Reshaping a minibinder against a Thermomonospora anti-sigma factor antagonist

The starting design was a 75-residue minibinder that rested its first two helices, and the loop between them, against a largely helical face of an anti-sigma factor antagonist from Thermomonospora. All structures and effects on binding described here were computed, and none was measured.

Target sequence: MESDRVRVSHRRVSDVTVIRIAGELDVDAVDEVTAAIDRARRSDDDRLVFDLGGLEFLDNMGLRALIAAWKHARAHGGAVHLAALRPNVRWVLDVTQLNAYLPIHADVEDAVRAATAASADAPAEAEWDET

Starting binder: SEFKEYREIFEFLIAAIDMLKDPNVSEEEKKIMVRNVFDVIEEYEEKKEDFSDEEKKEIDKLMDELMKVIEKMEQ

Here is the predicted structure of the unmutated complex.
């Protein structure tokens, strides 16, 4: 079943795949969004930026799709970044501290820069893994 | 409402913990999330008397489920 309540598209920017998700990401949309992410990915180690500026609603079932993308990237040396989150979605990621696993950026340009630069000059891993 | 916010937080935490069972997730990453869960529980416990008995029962059910997921993750 296709959901008219979610819209997904993607584009390439440098070495980064930007995936735009707009509307409502809930149980009805998870299969469509998951399939769109799989089609957008150039390779298992692709660097993904999710443009979430149009994401109006996210529930726990929709969250599983984003976490699955993160787990896939981690298993294969890729990356996931989130961009342009609206306050209601940003709030829940901050409170649950999922922002520690899903880096959040103010806009897509910042996320693309971070994703592009991460392999070249990214000492943050050493500083953030101080545990 | 504050009740709906806590319900959403606990539902998100359950989903996050369940998804972090993957063998590629480090023990340190699991410990960080477990610590956050207990911080959220502590915050809720400080405010729970502001909620109705029915609201508290609903959150207690989610907290019980969350603890079961955490226990399975640590096995």
């Amino acid at each position: 079943m296709e959901s008219d309540r979610v819209r997904v598209s993607h584009r390439r920017v440098s070495d980064v795949t930007v995936i735009r998700i707009a509307g409502e990401l809930d149980v009805d949309a998870v299969d469509e969004v998951t399939a769109a992410i799989d089609r957008a990915r150039r390779s298992d180690d692709d660097r993904l930026v999710f443009d979430l500026g149009g994401l109006e609603f996210l529930d726990n079932m929709g969250l599983r799709a984003l976490i699955a993308a993160w787990k896939h990237a981690r298993a294969h040396g890729g990356a996931v970044h989130l961009a342009a989150l609206r306050p209601n979605v940003r709030w829940v990621l901050d409170v649950t501290q999922l922002n520690a696993y899903l880096p959040i950026h103010a806009d897509v340009e910042d996320a693309v820069r971070a994703a592009t630069a991460a392999s070249a000059d990214a000492p943050a891993e050493a500083e953030w893994d101080e545990t | 409402s504050e009740f709906k916010e806590y319900r959403e937080i606990f539902e998100f935490l359950i989903a996050a913990i369940d998804m972090l069972k993957d063998p590629n997730v480090s023990e340190e990453e699991k410990k960080i999330m477990v610590r956050n869960v207990f911080d959220v529980i502590e915050e809720y416990e400080e405010k729970k008397e502001d909620f109705s008995d029915e609201e508290k029962k609903e959150i207690d059910k989610l907290m019980d489920e969350l603890m079961k997921v955490i226990e399975k993750m640590e096995q």

The binder's first helix made most of the contacts, with F12, A16 and M19 against hydrophobic target residues such as L63, L98 and I67, and D18 paired with the target's R64. The loop passed the target's W70 and K71, and the second helix met its R74, Q97 and Y101. Each mutant was made from, and compared with, the best design so far, called the incumbent.

The first mutant combined F to W at position 12 with E to K at position 28, and was predicted to destabilize the complex severely. In the first helix, F12 had packed against the target's L58, D59, N60, L63 and V92, while E28 in the second had no steady contact. The mutant found no reliable pose, and neither substitution could be blamed alone.

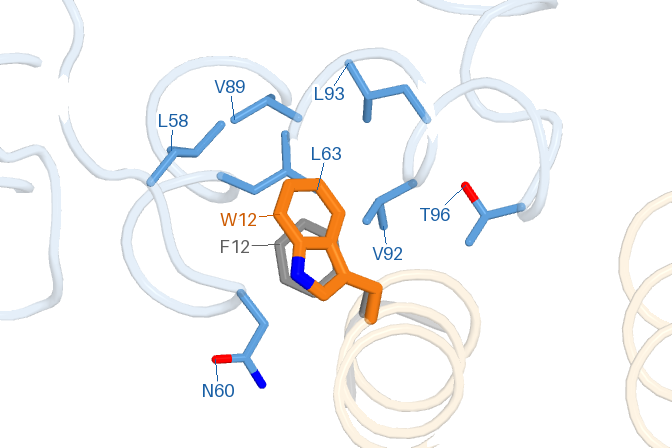
F to W at binder position 12 near target L58, N60, L63 and V92, with the old side chain in gray, the new one in orange and target residues in blue. Here and below, any dashes link polar atoms that lie close in one sampled model; the text counts only contacts that most of the models share.

P to I at position 23 was predicted to stabilize the complex, and became the incumbent. The loop proline had made no lasting contact, whereas isoleucine packed against the target's W70 and R74 as the pose shifted. A branched hydrocarbon plausibly suited the tryptophan ring and the nonpolar stem of the arginine.

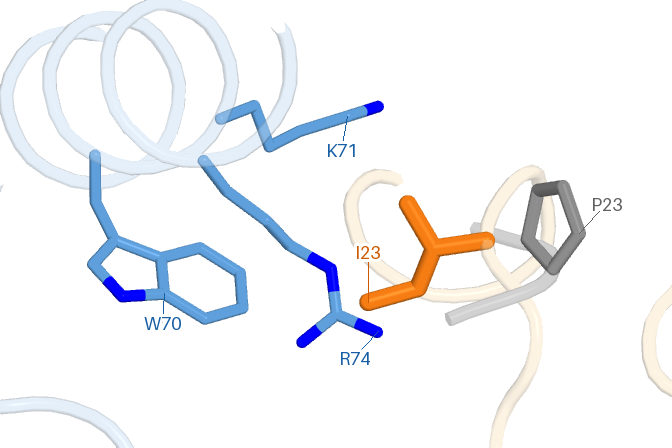
P to I at position 23 beside target W70, K71 and R74, with the old binder laid onto the new pose.

Next door in the loop, D to Y at position 22 brought a large predicted destabilization. The aspartate had only grazed the target's K71. Tyrosine packed on W70 and K71 and made a backbone hydrogen bond to R74, but the binder moved, pulling its M19 off the target's R64 and A68. The local gains may have cost the first helix its seating.

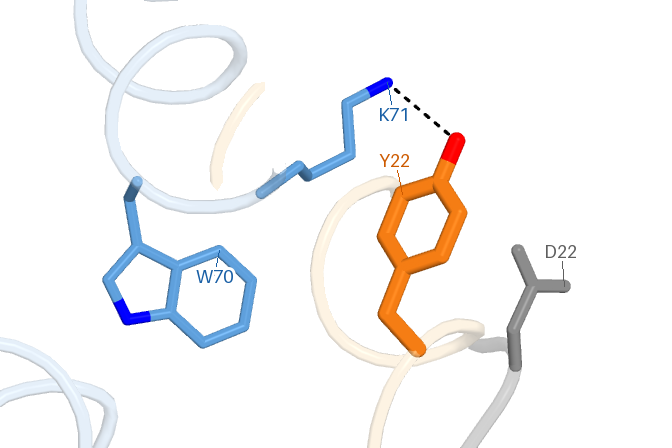
D to Y at position 22 beside target W70 and K71, with the old binder laid onto the new pose.

With N to D at position 36, the complex was predicted to be less stable. This second-helix asparagine had hydrogen-bonded to the backbone of the target's V95. Aspartate still packed on the target's Q97 and now hydrogen-bonded to it, but lost the bond to V95, probably because a carboxylate has no hydrogen to offer a backbone carbonyl.

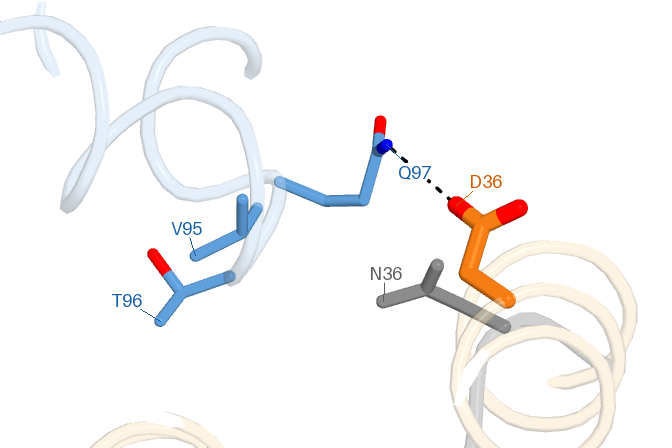
N to D at position 36 with target V95, T96 and Q97.

A to W at position 15 was predicted to destabilize the complex greatly. The first-helix alanine had sat against the target's R64. Tryptophan reached L63, I67 and L102 instead and hydrogen-bonded to the L63 backbone, while the pose shifted and the binder's F12 left the target's D59 and N60. The ring seemed to fit only by displacing the helix.

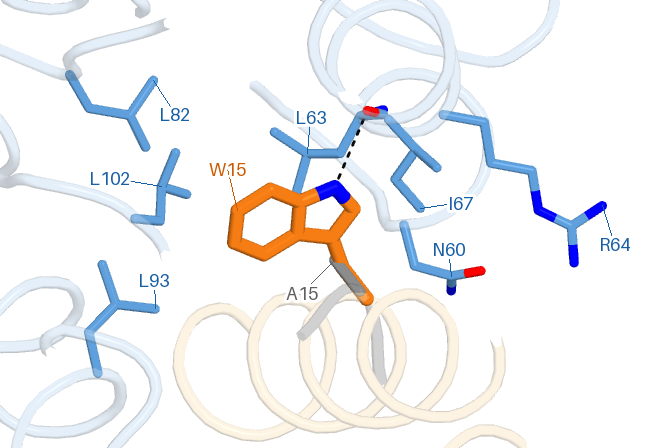
A to W at position 15 among target N60, L63, R64, I67 and L102, with the old binder laid onto the new pose.

F to A at position 12 was predicted to cause a steep loss of stability. Phenylalanine had touched the target's D59, N60, L63, W91 and V92. With only a methyl group in its place, no dependable pose emerged, leaving no new contacts to interpret.

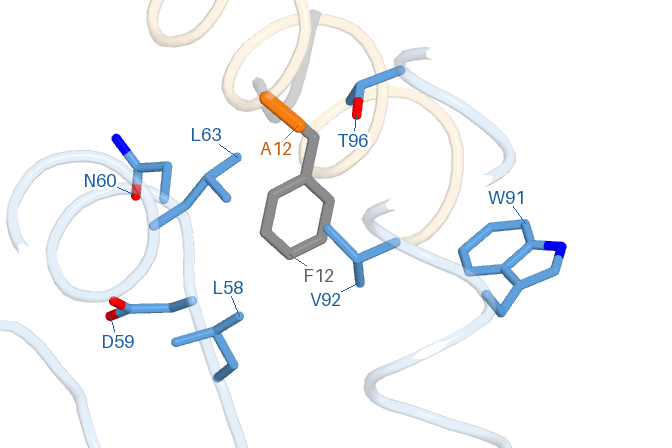
F to A at position 12 with target D59, N60, L63, W91 and V92.

Changing I to S at position 23 was predicted to destabilize the complex. Where isoleucine had packed on the target's W70 and R74, the short, polar serine merely brushed W70 and K71. This suggested that the loop needed a side chain with nonpolar reach, and that removing the original proline was not enough.

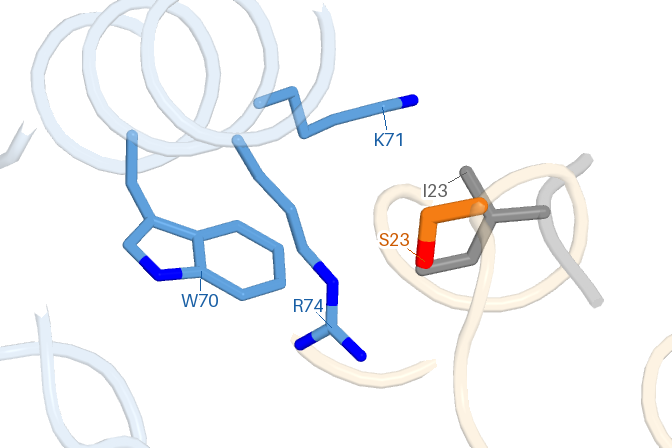
I to S at position 23 beside target W70, K71 and R74.

For A to N at position 15, the prediction was a much less stable complex. Asparagine packed on the target's N60 in place of R64, the pose moved, and the binder's D18 also lost its packing against R64. Since tryptophan had displaced the helix too, this position appeared to have little room beyond a methyl group.

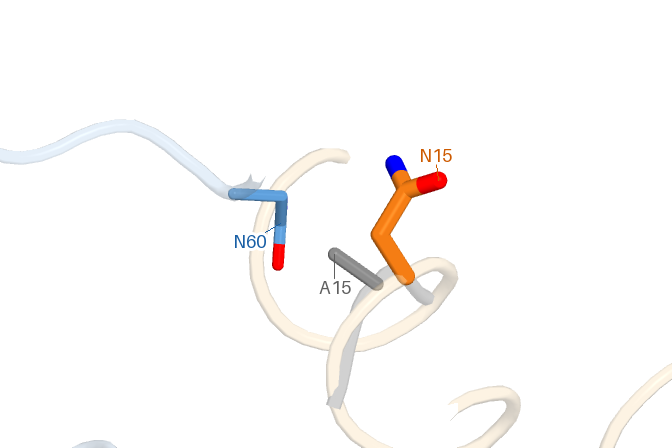
A to N at position 15 near target N60, with the old binder laid onto the new pose.

L to A at position 20 lowered the predicted stability. Leucine, at the end of the first helix, had packed against the target's W70 and Y101, but alanine made only faint contact with L98 and the binder shifted. The longer side chain had probably been needed to reach the aromatic rings.

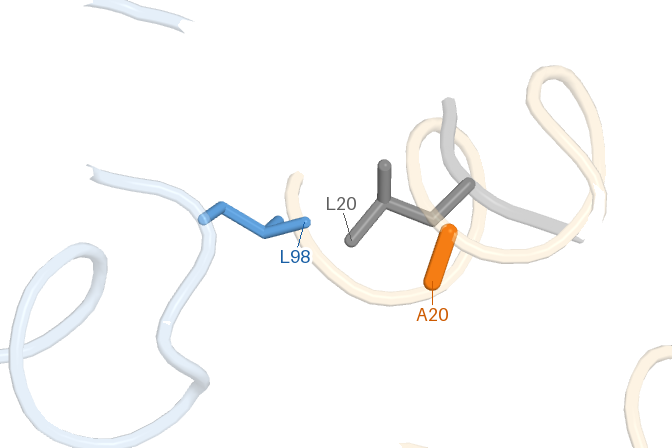
L to A at position 20 near target L98, with the old binder laid onto the new pose.

E to F at position 29 was predicted to stabilize the complex and was carried forward. In the incumbent, this second-helix glutamate had packed only on the target's Y101. Phenylalanine covered Q97, A100 and Y101, and the binder's I32 joined it on Q97, although its L20 left Y101. A broad, uncharged ring likely matched this patch better than a carboxylate did.

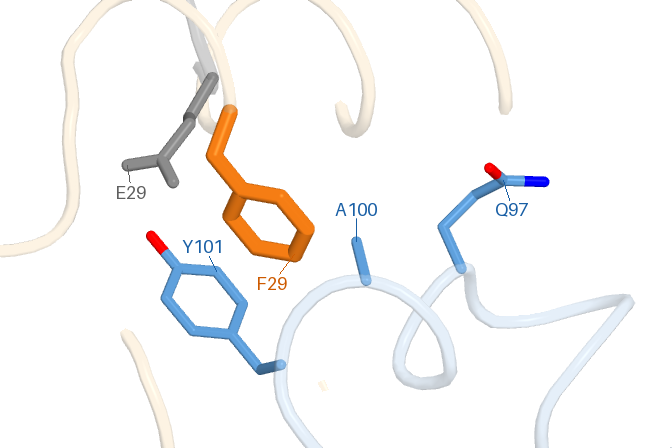
E to F at position 29 against target Q97, A100 and Y101.

D to W at position 18 was predicted to destabilize the complex sharply. The first-helix aspartate had both packed against the target's R64 and formed a salt bridge with it. Tryptophan hardly met the arginine, so the binder seemed to have surrendered a charge pair for little in return.

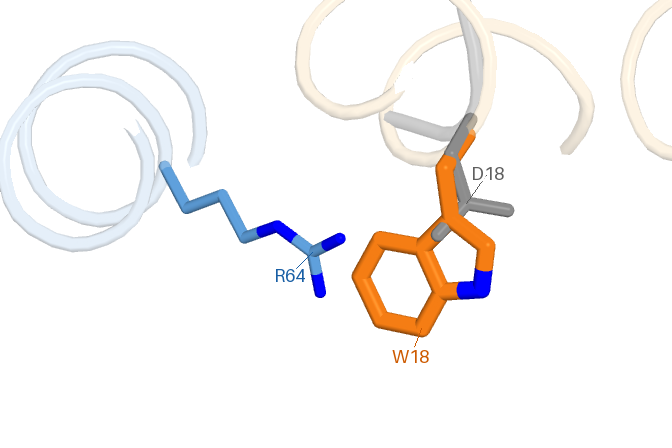
D to W at position 18 near target R64.

L to E at position 13 produced a major drop in predicted stability. Leucine, in the first helix, had only lightly touched the target's V95 and T96, yet the mutant had no trustworthy pose. Placing a charge beside this largely nonpolar surface may have been costly.

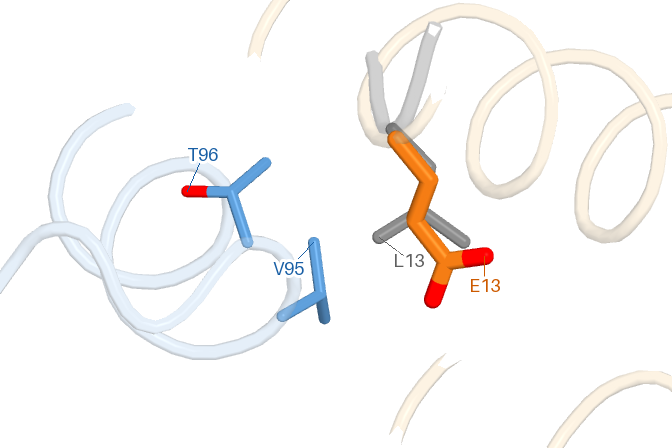
L to E at position 13 near target V95 and T96, with the mutant laid onto the earlier design's pose.

D to N at position 18 was predicted to leave the complex far less stable. Asparagine has nearly the shape of aspartate without its charge, and it kept no steady contact with the target. That pointed to the attraction to R64 as the aspartate's main contribution.

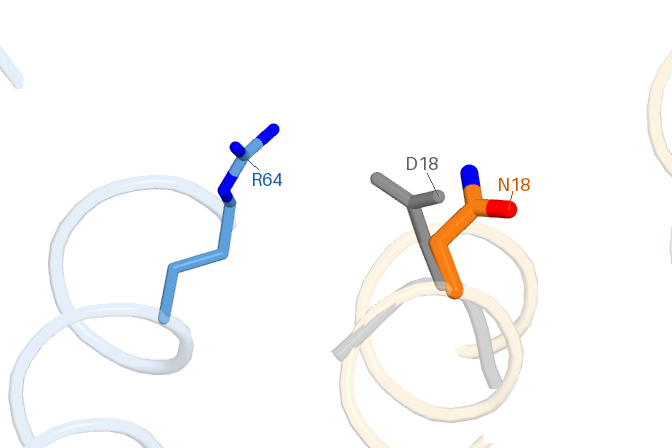
D to N at position 18 near target R64.

Pairing L to V at position 13 with I to M at position 23 left predicted stability about the same, and the incumbent stayed. Valine skimmed the target's V95 and T96 as leucine had, while methionine kept the packing on W70 and R74 and added K71. Both preserved nonpolar character, though opposing effects could not be excluded.

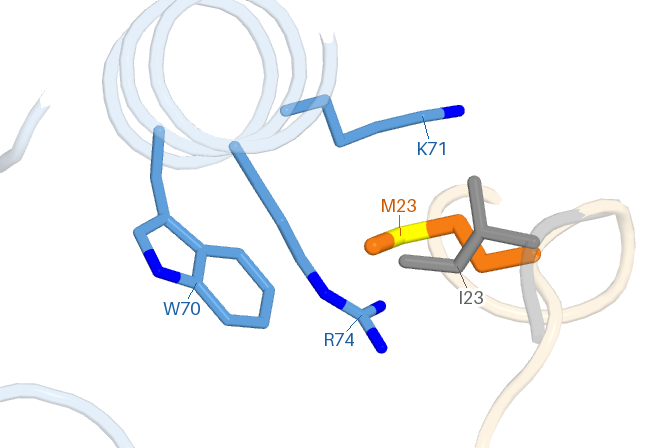
I to M at position 23 beside target W70, K71 and R74.

D to Y at position 18 was predicted to destabilize the complex. Tyrosine scarcely reached the target's R64 and, like tryptophan and asparagine, lost the salt bridge. The contacts did not explain why its penalty was smaller than theirs.

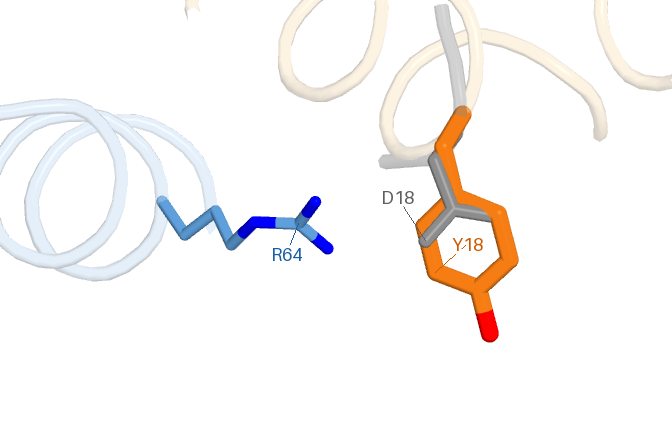
D to Y at position 18 near target R64.

F to S at position 12 was predicted to stabilize the complex, giving a new incumbent. Serine traded the ring's packing for glancing contact with the target's D59, N60, L63, V92 and T96. The binder's E8 now hydrogen-bonded to the N60 backbone and packed on D59, despite their like charges. That bond may have helped, but the contacts did not settle why serine gained where alanine had lost so much. Alanine had also been tested before F29 was present.

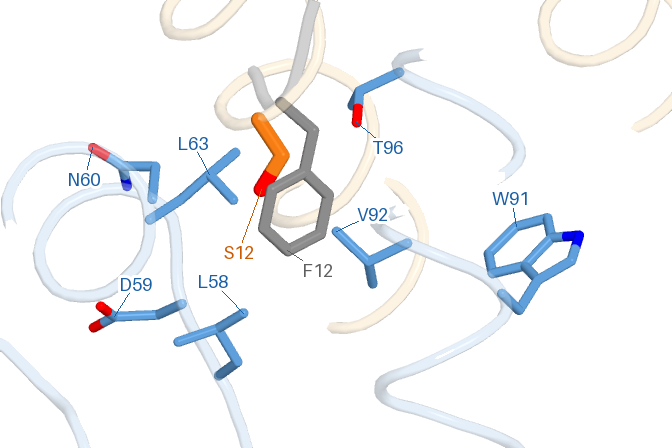
F to S at position 12 with target D59, N60, L63, V92 and T96.

M to D at position 19 was predicted to destabilize the complex heavily. The first-helix methionine had lain across the target's R64, I67 and A68. Aspartate kept a backbone hydrogen bond to K71, still touched R64 and I67, and gained a salt bridge with R64, but lost A68. The charge pair apparently could not repay the loss of nonpolar cover and the placing of a carboxylate against I67.

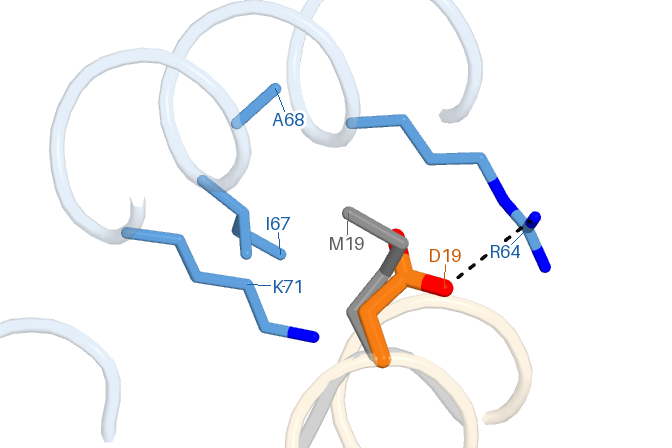
M to D at position 19 with target R64, I67, A68 and K71.

Together, E to M at position 5 and E to K at position 11 were predicted to stabilize the complex, and both were kept. Early in the first helix, methionine packed on the target's W91, where glutamate had no steady contact. Lysine retained the packing on the target's N60 but lost a hydrogen bond to it. The added nonpolar contact or the reduced negative charge near the target's D59 could have helped, but neither substitution was tested alone.

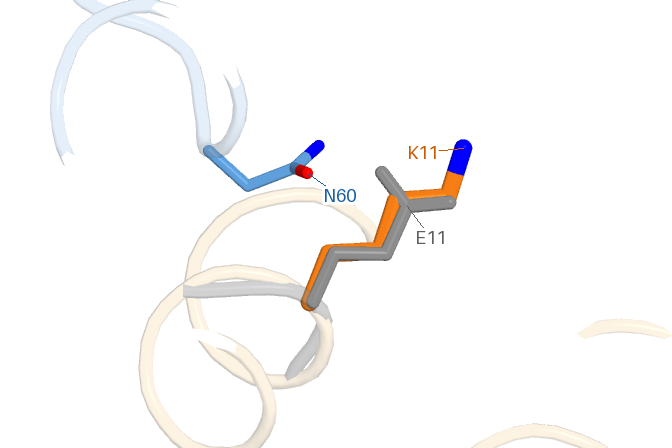
E to K at position 11 beside target N60.

That mutant was the best design overall, carrying M5, K11, S12, I23 and F29. Its interface was confidently modelled, and its complex was predicted to be far more stable than the starting one.

Final binder: SEFKMYREIFKSLIAAIDMLKDINVSEEFKKIMVRNVFDVIEEYEEKKEDFSDEEKKEIDKLMDELMKVIEKMEQ

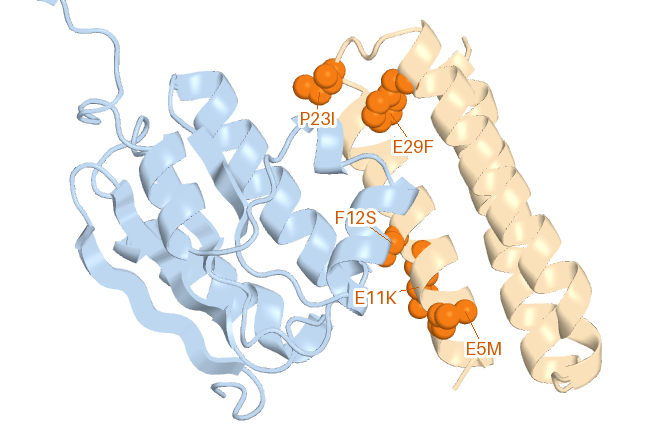
The whole final complex, with the target in pale blue, the binder in pale orange and side chains that differ from the start as orange spheres.

Against this target, the predictions favored a first helix with a small alanine at position 15, a negative aspartate at 18 to pair with the target's R64, and long nonpolar side chains at 19 and 20 to cover its I67, A68 and W70. In the loop they favored aspartate over tyrosine at 22, and a sizeable nonpolar residue at 23 against the target's W70 and R74. The second helix did best with phenylalanine at 29, over the target's Q97 and Y101, and asparagine at 36 to bond to its V95 backbone. Serine at 12, and methionine at 5 together with lysine at 11, were also preferred, for less certain reasons.

The predictions disfavored acidic side chains at binder positions 13, 19 and 36, removing the charge at 18, enlarging 15, and shortening 20 or 23. Extra contacts were a poor bargain when, as with the large rings at 15 and 22, they came with a shift that broke packing elsewhere along the first helix.